Client: How does a nanobody grip a site that combines a greasy helix, exposed strand backbone and charged side chains? The target is a two-component system response regulator from Actinomycetes.

Target sequence: MIRVLLADDEAMIRAGVAAILSADDDIEVVSEAGDGREAVEQARRTRPDVALVDIRMPRLGGLAAVEEIRGLLPGTGVIMLTTLRRGRLHRARPRR

Starting nanobody: QVQLVESGGGLVQAGGSLRLSCAASGSISRFFAAGWYRQAPGKERELVAAIVINGRTIYADSVKGRFTISRDNAKNTVYLQMNSLKPEDTAVYYCNFYRLSGGDDYFEVDQYWGKGTPVTVSS

Modelled complex:
Amino acid sequence: MIRVLLADDEAMIRAGVAAILSADDDIEVVSEAGDGREAVEQARRTRPDVALVDIRMPRLGGLAAVEEIRGLLPGTGVIMLTTLRRGRLHRARPRR
Amino acid sequence: QVQLVESGGGLVQAGGSLRLSCAASGSISRFFAAGWYRQAPGKERELVAAIVINGRTIYADSVKGRFTISRDNAKNTVYLQMNSLKPEDTAVYYCNFYRLSGGDDYFEVDQYWGKGTPVTVSS
């Protein structure tokens, strides 16, 4: 069972990605967060195996949240969500 | 490239109904979510309703019980039934779709947006 924290400030994206992940019996979404500060708090509380984190979140940006999570939980894998609109979006990800 | 075309907007008296449609030019079977946002002049765009790949729906508190979202995969179309309309529902309504695609060690959320359809609710 892979335990996942899902962090994204758009409820529609968060609900949709959670639905995709939950279709896999080996994956459980154990917590969700709507901003980067909440993501760090939920990561500390639930200690997930993987944090799936949106780059573009308010209050604490996704990259800053990832840095804090990696400092607190060095065994947690991090996967970045990037958002594209009719143009190219700049990608940024932590080393993993 | 997926192109989205909204229709069904217009002028309506308070208490009336409208049905918005958002037709995609290509298959929508790969989208994990579709929905409607609205933006009134001088306001930020806000989520109105969404439908997720598993059928779950999400509504803004201000429209619960009055608006219903649905989708027809065969027609590649998402609908918003708006009942009991109020002047505060006046806005430009935009449909959108989200698709998830993957890279090596990250995922991309692709967004597709319509051009918008104006809705005016008069007293």
């Amino acid at each position: 069972m892979i335990r996942v924290l899902l962090a994204d400030d758009e409820a529609m994206i968060r609900a949709g990605v959670a639905a995709i992940l939950s279709a896999d019996d080996d994956i459980e979404v154990v917590s969700e967060a709507g901003d980067g500060r909440e993501a760090v708090e939920q990561a500390r509380r639930t200690r997930p195996d993987v944090a799936l984190v949106d780059i573009r979140m308010p209050r604490l940006g996704g990259l800053a949240a990832v840095e804090e999570i990696r400092g607190l939980l060095p065994g947690t894998g991090v996967i970045m969500l990037t958002t594209l609109r009719r143009g190219r979006l700049h990608r940024a990800r932590p080393r993993r | 490239q997926v192109q989205l075309v909204e229709s069904g907007g217009g002028l309506v008296q308070a208490g009336g109904s409208l049905r918005l449609s958002c037709a995609a030019s290509g298959s929508i079977s790969r989208f994990f979510a579709a929905g409607w946002y609205r933006q009134a002049p001088g306001k930020e765009r806000e989520l109105v309703a969404a439908i997720v790949i598993n059928g779950r729906t999400i509504y803004a508190d201000s429209v619960k019980g009055r608006f219903t979202i649905s989708r027809d995969n065969a027609k590649n179309t998402v609908y918003l039934q708006m009942n009991s309309l109020k002047p505060e529902d006046t806005a430009v309504y935009y449909c959108n779709f989200y698709r998830l695609s993957g890279g090596d060690d990250y995922f991309e959320v692709d967004q597709y947006w319509g051009k918008g359809t104006p809705v005016t609710v008069s007293s």

Consultant: It has to cover nonpolar surface while keeping polar groups satisfied. Initially, CDR1 and CDR2 lie against the target's helix around Met12 to Ile20, while CDR3 pairs with its Met80 to Leu84 strand. All structures and mutation effects here are computed predictions, not measurements. Numbering is sequential along each chain, and mutations are always in the binder.

Client: Does the Ile53Phe, Glu108Met, Asp110Lys mutant improve binding? Ile53 in CDR2 grazes target Ala19; in CDR3, Glu108 brushes Thr82 and Leu84, and Asp110 brushes Leu84.

Consultant: No, a regression is predicted, with no reliable docking. Lysine may be unwelcome near the target's arginines, but the mutations cannot be judged separately. The starting design remains the baseline.

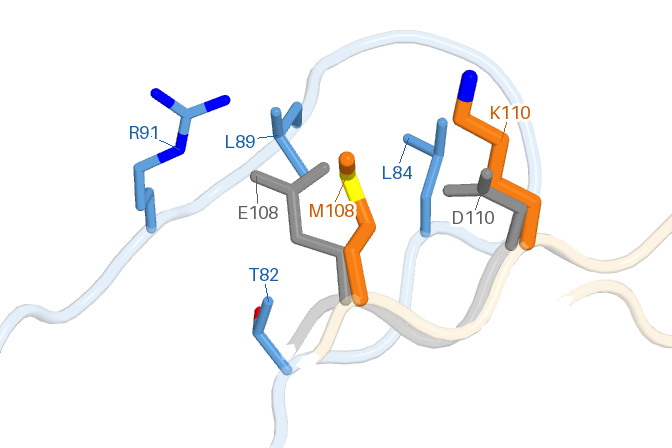
Glu108Met and Asp110Lys near target Thr82, Leu84, Leu89 and Arg91, with old side chains gray, new ones orange and target residues blue. In every panel, a dashed line is a polar contact in that particular model; a bond that most other predictions lack is treated as absent in the text.

Client: CDR3's Tyr98 hydrogen-bonds to target Glu10 and rests on Met12 and Ile13. With Tyr98Leu, should we expect improvement?

Consultant: Yes, improvement is expected. Leucine gives up the hydrogen bond but keeps both nonpolar partners, perhaps fitting them more comfortably. Elsewhere, binder Leu47 reaches Met12, Asp110 and Tyr112 reach Arg86, and Phe32 leaves Ile13. This becomes the baseline.

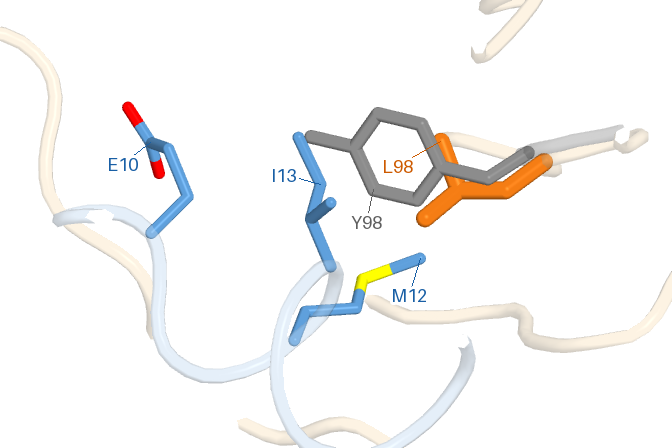
Tyr98Leu beside target Glu10, Met12 and Ile13.

Client: Summarise the consequence of Ala34Gln, Ile58Pro and Tyr112Met. Ala34 in CDR1 skims target Met12, Ile58 in CDR2 covers Ala11 and Ala15, and Tyr112 in CDR3 leans on Arg86.

Consultant: Reduced binding is predicted. Gln34 still skims Met12, Pro58 has no lasting partner, and Met112 only grazes Arg85. Lost packing on both the helix and Arg86 plausibly explains it, so we keep the baseline.

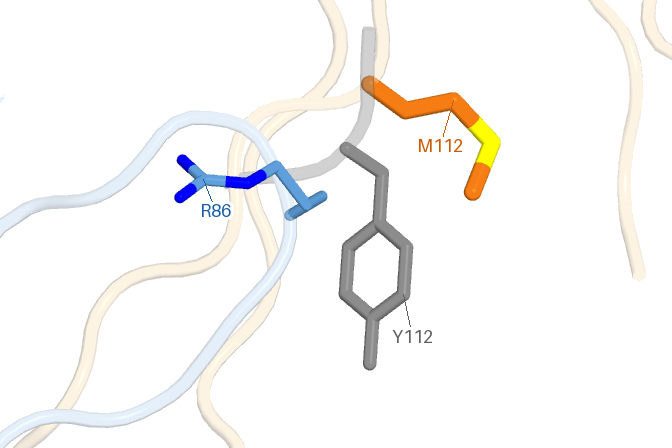
Tyr112Met beside target Arg86.

Client: Is Ala33Ile with Asp105Ser and Asp110Glu an improvement? CDR1's Ala33 sits against target Met12, CDR3's Asp105 brushes Ile79 and Met80, and Asp110 forms a salt bridge with Arg86.

Consultant: No, a large regression is predicted, and the pose becomes uncertain. Isoleucine might crowd Met12, though that is not tested alone. None carries forward.

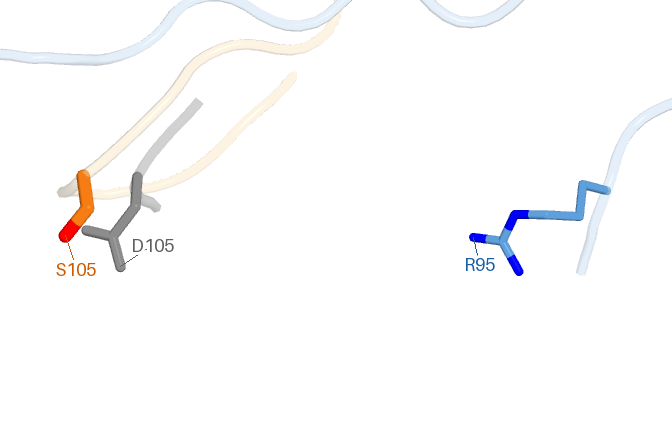
Asp105Ser near target Arg95.

Client: Should Asn54Thr, Leu98Ile and Arg99Lys help? Asn54 in CDR2 meets target Ala19, Leu98 covers Met12 and Ile13, and Arg99 has no consistent partner.

Consultant: No, expect a steep decline, with no trustworthy pose. These look conservative, but threonine and isoleucine branch next to the backbone, which could disturb a close fit. The baseline stands.

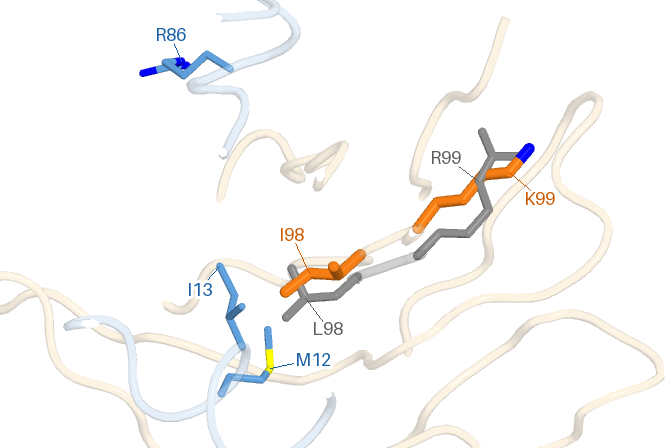
Leu98Ile and Arg99Lys with target Met12, Ile13 and Arg86.

Client: CDR3's Gln111 lies against target Thr83 and makes backbone hydrogen bonds with Leu84 and Arg86. What is the consequence of Gln111Ala?

Consultant: Essentially unaltered binding is predicted. Alanine loses Thr83 but retains the backbone bonds, suggesting that they matter more than the side chain. We keep Gln111.

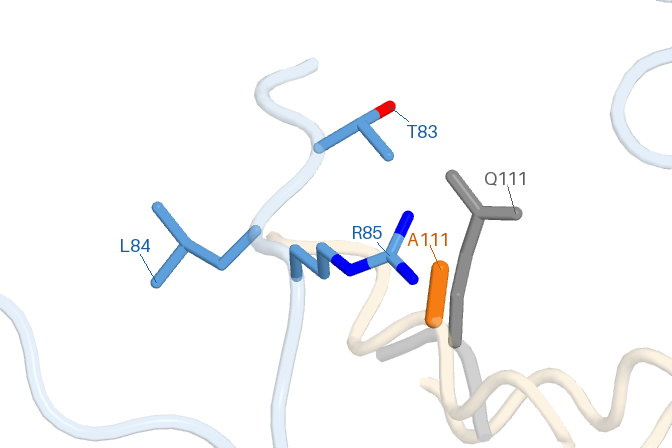
Gln111Ala beside target Thr83, Leu84 and Arg85.

Client: Does Val52Leu with Asn96Arg and Gln111Met improve binding? CDR2's Val52 rests on target Ala15 and Gly16, CDR3's Asn96 touches Met12, and Gln111 pairs with the strand.

Consultant: No, the prediction is a regression without a dependable pose. Leucine may overfill the space against the helix, or arginine may suit Met12 poorly. The baseline is unchanged.

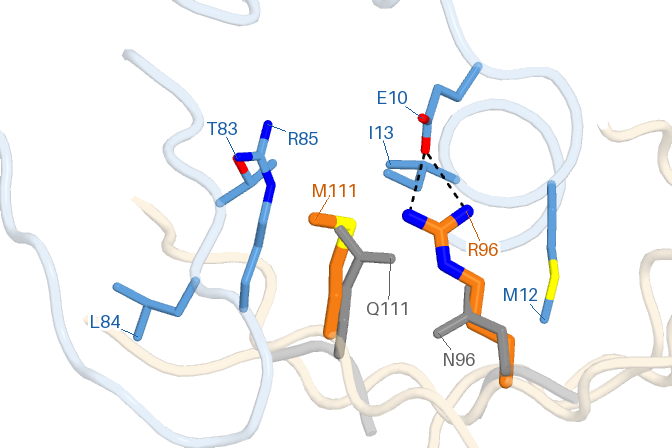
Gln111Met and Asn96Arg with target Glu10, Met12, Ile13, Thr83, Leu84 and Arg85.

Client: If Asp110Tyr replaces the aspartate that pairs with target Arg86, should the binder improve?

Consultant: No, expect no meaningful change. Tyrosine settles against Leu84, and that packing apparently offsets the lost salt bridge. Asp110 stays for now.

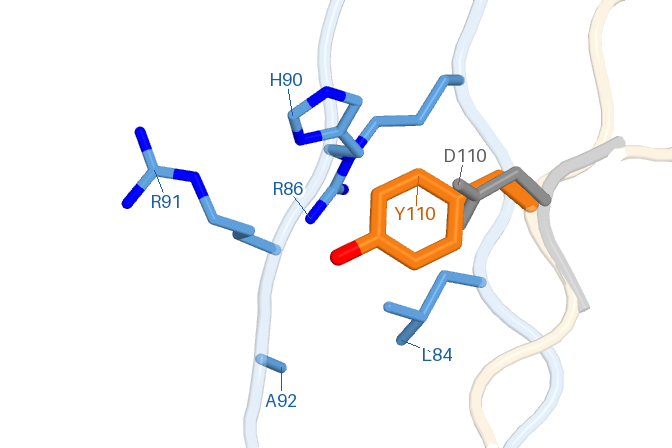
Asp110Tyr among target Leu84, Arg86, His90, Arg91 and Ala92.

Client: Summarise the effect of Ala34His, where alanine only skims target Met12.

Consultant: Enhanced binding is predicted, making this the baseline. Histidine also only skims Met12, so the contacts do not explain the gain.

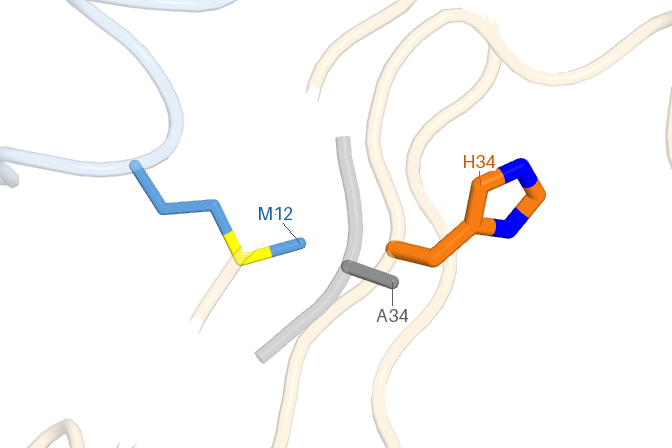
Ala34His near target Met12.

Client: Asp105 just brushes target Ile79. Is Asp105Gly an improvement?

Consultant: No, predicted binding is neither better nor worse. Glycine lightly touches Ile79 and Met80, so the carboxylate seems to contribute little. The baseline holds.

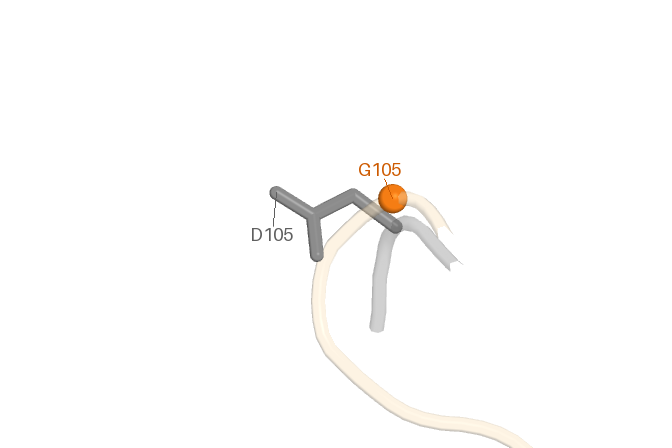
Asp105Gly, with no target residue close enough to be drawn.

Client: Should we expect gains from Ala50Val, Val52Arg and Leu100Trp? CDR2's Ala50 contacts target Met12, Val52 covers Ala15 and Gly16, and CDR3's Leu100 meets Ile20.

Consultant: No, expect a severe decline, with no credible docking. Each mutation adds bulk against the helix, so crowding is plausible, though the culprit is unknown. We retain the baseline.

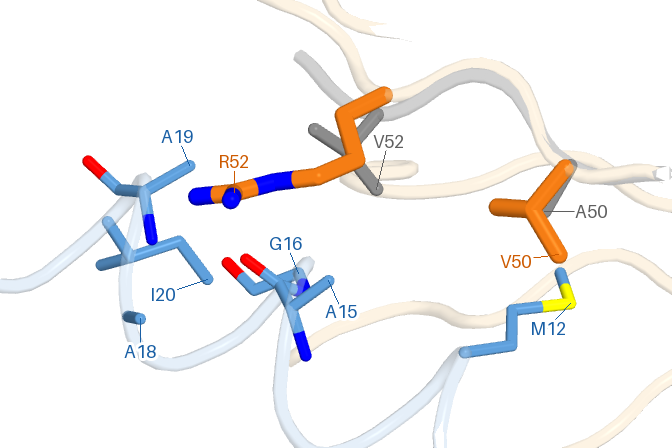
Val52Arg and Ala50Val overlaid on the baseline pose, with target Met12, Ala15, Gly16, Ala18, Ala19 and Ile20.

Client: CDR1's Phe32 lies across target Gly16, Val17 and Ile20. What follows from Phe32Trp?

Consultant: Greatly reduced binding is predicted. Tryptophan keeps only Ile20. Glycine's lack of a side chain leaves a shallow hollow on the helix, and the larger ring probably cannot settle into it. Phe32 stays.

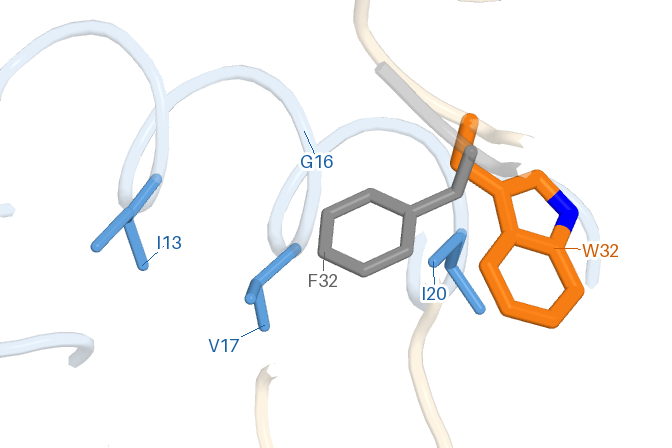
Phe32Trp against target Ile13, Gly16, Val17 and Ile20.

Client: Does combining Asp105Gly, Glu108Val and Asp110Tyr improve binding? Asp105 brushes target Ile79, Glu108 now rests on Leu84, and Asp110 pairs with Arg86.

Consultant: Yes, an improvement is predicted, and all three enter the baseline. Gly105 still brushes Ile79, Val108 covers Thr82 and Leu84, and Tyr110 meets Leu84. Valine favors strands and suits this surface. The other mutations were neutral separately, which points toward it, but they could be cooperating.

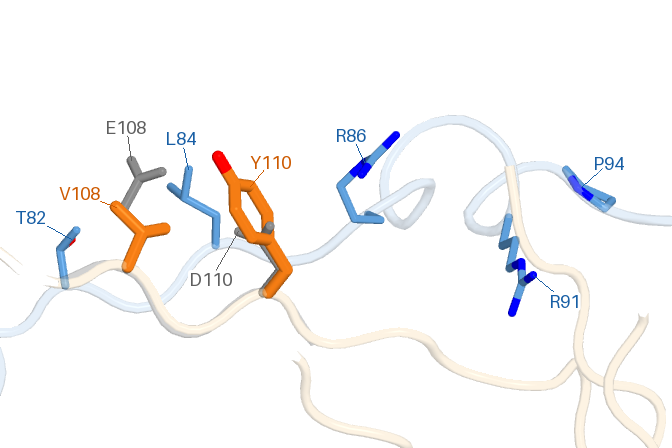
Asp110Tyr and Glu108Val with target Thr82, Leu84, Arg86, Arg91 and Pro94.

Client: Would His34Thr, Leu98Arg and Tyr110Glu make it better? His34 skims target Met12, Leu98 covers Met12 and Ile13, and Tyr110 leans on Leu84.

Consultant: No, expect a decline. Arg98 keeps those partners and adds a salt bridge to Glu10, Thr34 skims Met12, and Glu110 hardly reaches Leu84. Binder Ile58 also leaves Ala15. The new bridge may not repay placing charge against nonpolar surface, though undoing His34 could matter too. We keep the baseline.

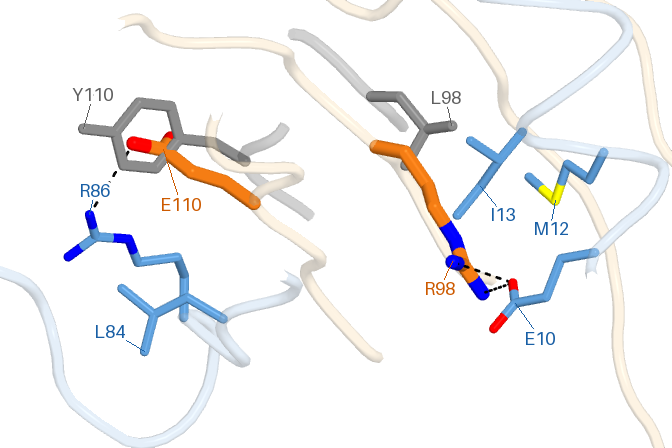
Leu98Arg and Tyr110Glu with target Glu10, Met12, Ile13, Leu84 and Arg86.

Client: Summarise Phe32Tyr, which adds a hydroxyl to the ring covering target Gly16, Val17 and Ile20.

Consultant: Sharply reduced binding is predicted. Like tryptophan, tyrosine keeps only Ile20; binder Ile53 also loses Ala19, and Val109 loses Leu81. The hollow seemingly accepts neither extra size nor a polar group, so phenylalanine remains.

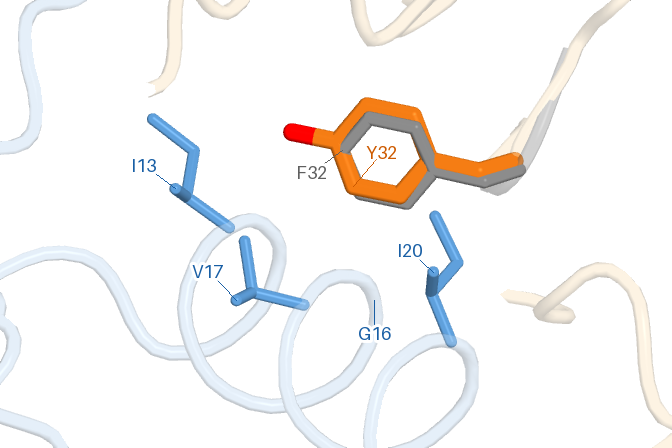
Phe32Tyr against target Ile13, Gly16, Val17 and Ile20.

Client: Is Asn96Leu with Leu100Met and Tyr110His an improvement? Asn96 now only grazes target Met12, Leu100 meets Ile20, and Tyr110 rests on Leu84.

Consultant: Yes, a predicted improvement, and the new baseline. Leu96 presses against Met12, Met100 keeps Ile20, and His110 turns to Arg86, while binder Tyr37 loses its contact with Met12 and Val109 with Thr83. A better nonpolar enclosure for Met12 is a plausible reason, but no mutation is isolated.

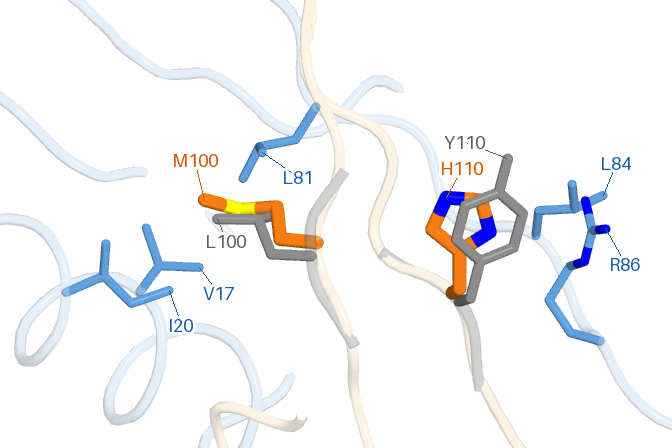
Tyr110His and Leu100Met with target Val17, Ile20, Leu81, Leu84 and Arg86.

Client: CDR3's Tyr106 lies on target Met80. Should Tyr106Phe improve the binder?

Consultant: No, expect no meaningful change. Phenylalanine covers Met80 too, suggesting that the hydroxyl is dispensable. Tyr106 stays.

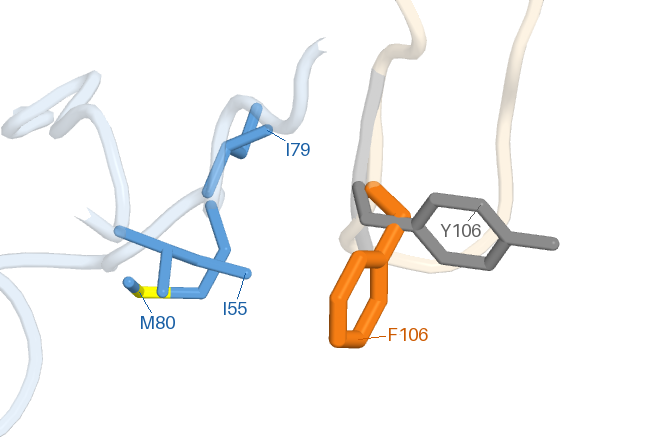
Tyr106Phe beside target Ile55, Ile79 and Met80.

Client: Which design comes out best overall?

Consultant: The one carrying Ala34His, Asn96Leu, Tyr98Leu, Leu100Met, Asp105Gly, Glu108Val and Asp110His. It is predicted to bind far better than the start, with a confidently modelled interface.

Final sequence: QVQLVESGGGLVQAGGSLRLSCAASGSISRFFAHGWYRQAPGKERELVAAIVINGRTIYADSVKGRFTISRDNAKNTVYLQMNSLKPEDTAVYYCLFLRMSGGDGYFVVHQYWGKGTPVTVSS

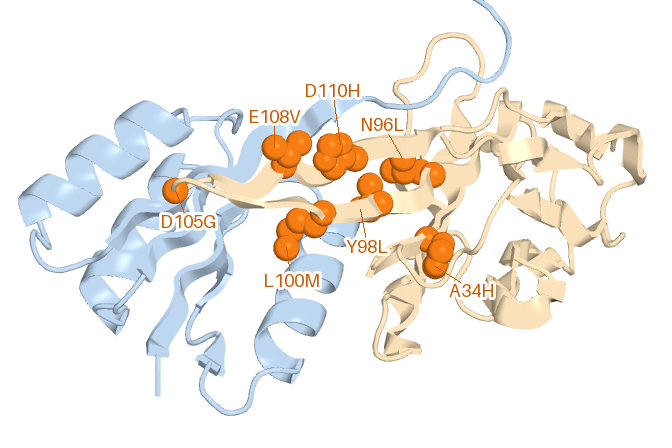
The final complex, with the target pale blue, the binder pale orange and side chains that differ from the start as orange spheres.

Client: So what does this target want from a binder?

Consultant: The predictions favor closely fitted nonpolar side chains on the helix. Binder Phe32 covers Gly16, Val17 and Ile20, with Met100 also on Ile20. Leu98 covers Met12 and Ile13, while Ala33, Leu47, Ala50 and Leu96 surround Met12, and Val52 and Ile58 meet Ala15. His34 is favored for unclear reasons.

Along the target's strand, they favor backbone pairing from binder Gly105, Phe107, Val109 and Gln111, with an aromatic ring at 106 on Met80 and nonpolar side chains at 107 to 109. Positions 105, 110 and 111 tolerate some variety, and His110, Tyr112 and Trp113 rest against the target's Arg85 and Arg86.

Above all, they argue against a larger or more polar ring at 32. Less certainly, since the evidence comes from combined mutations, they discourage extra bulk at 33, 50 and 52, and arginine beside target Met12, even when it gains a salt bridge.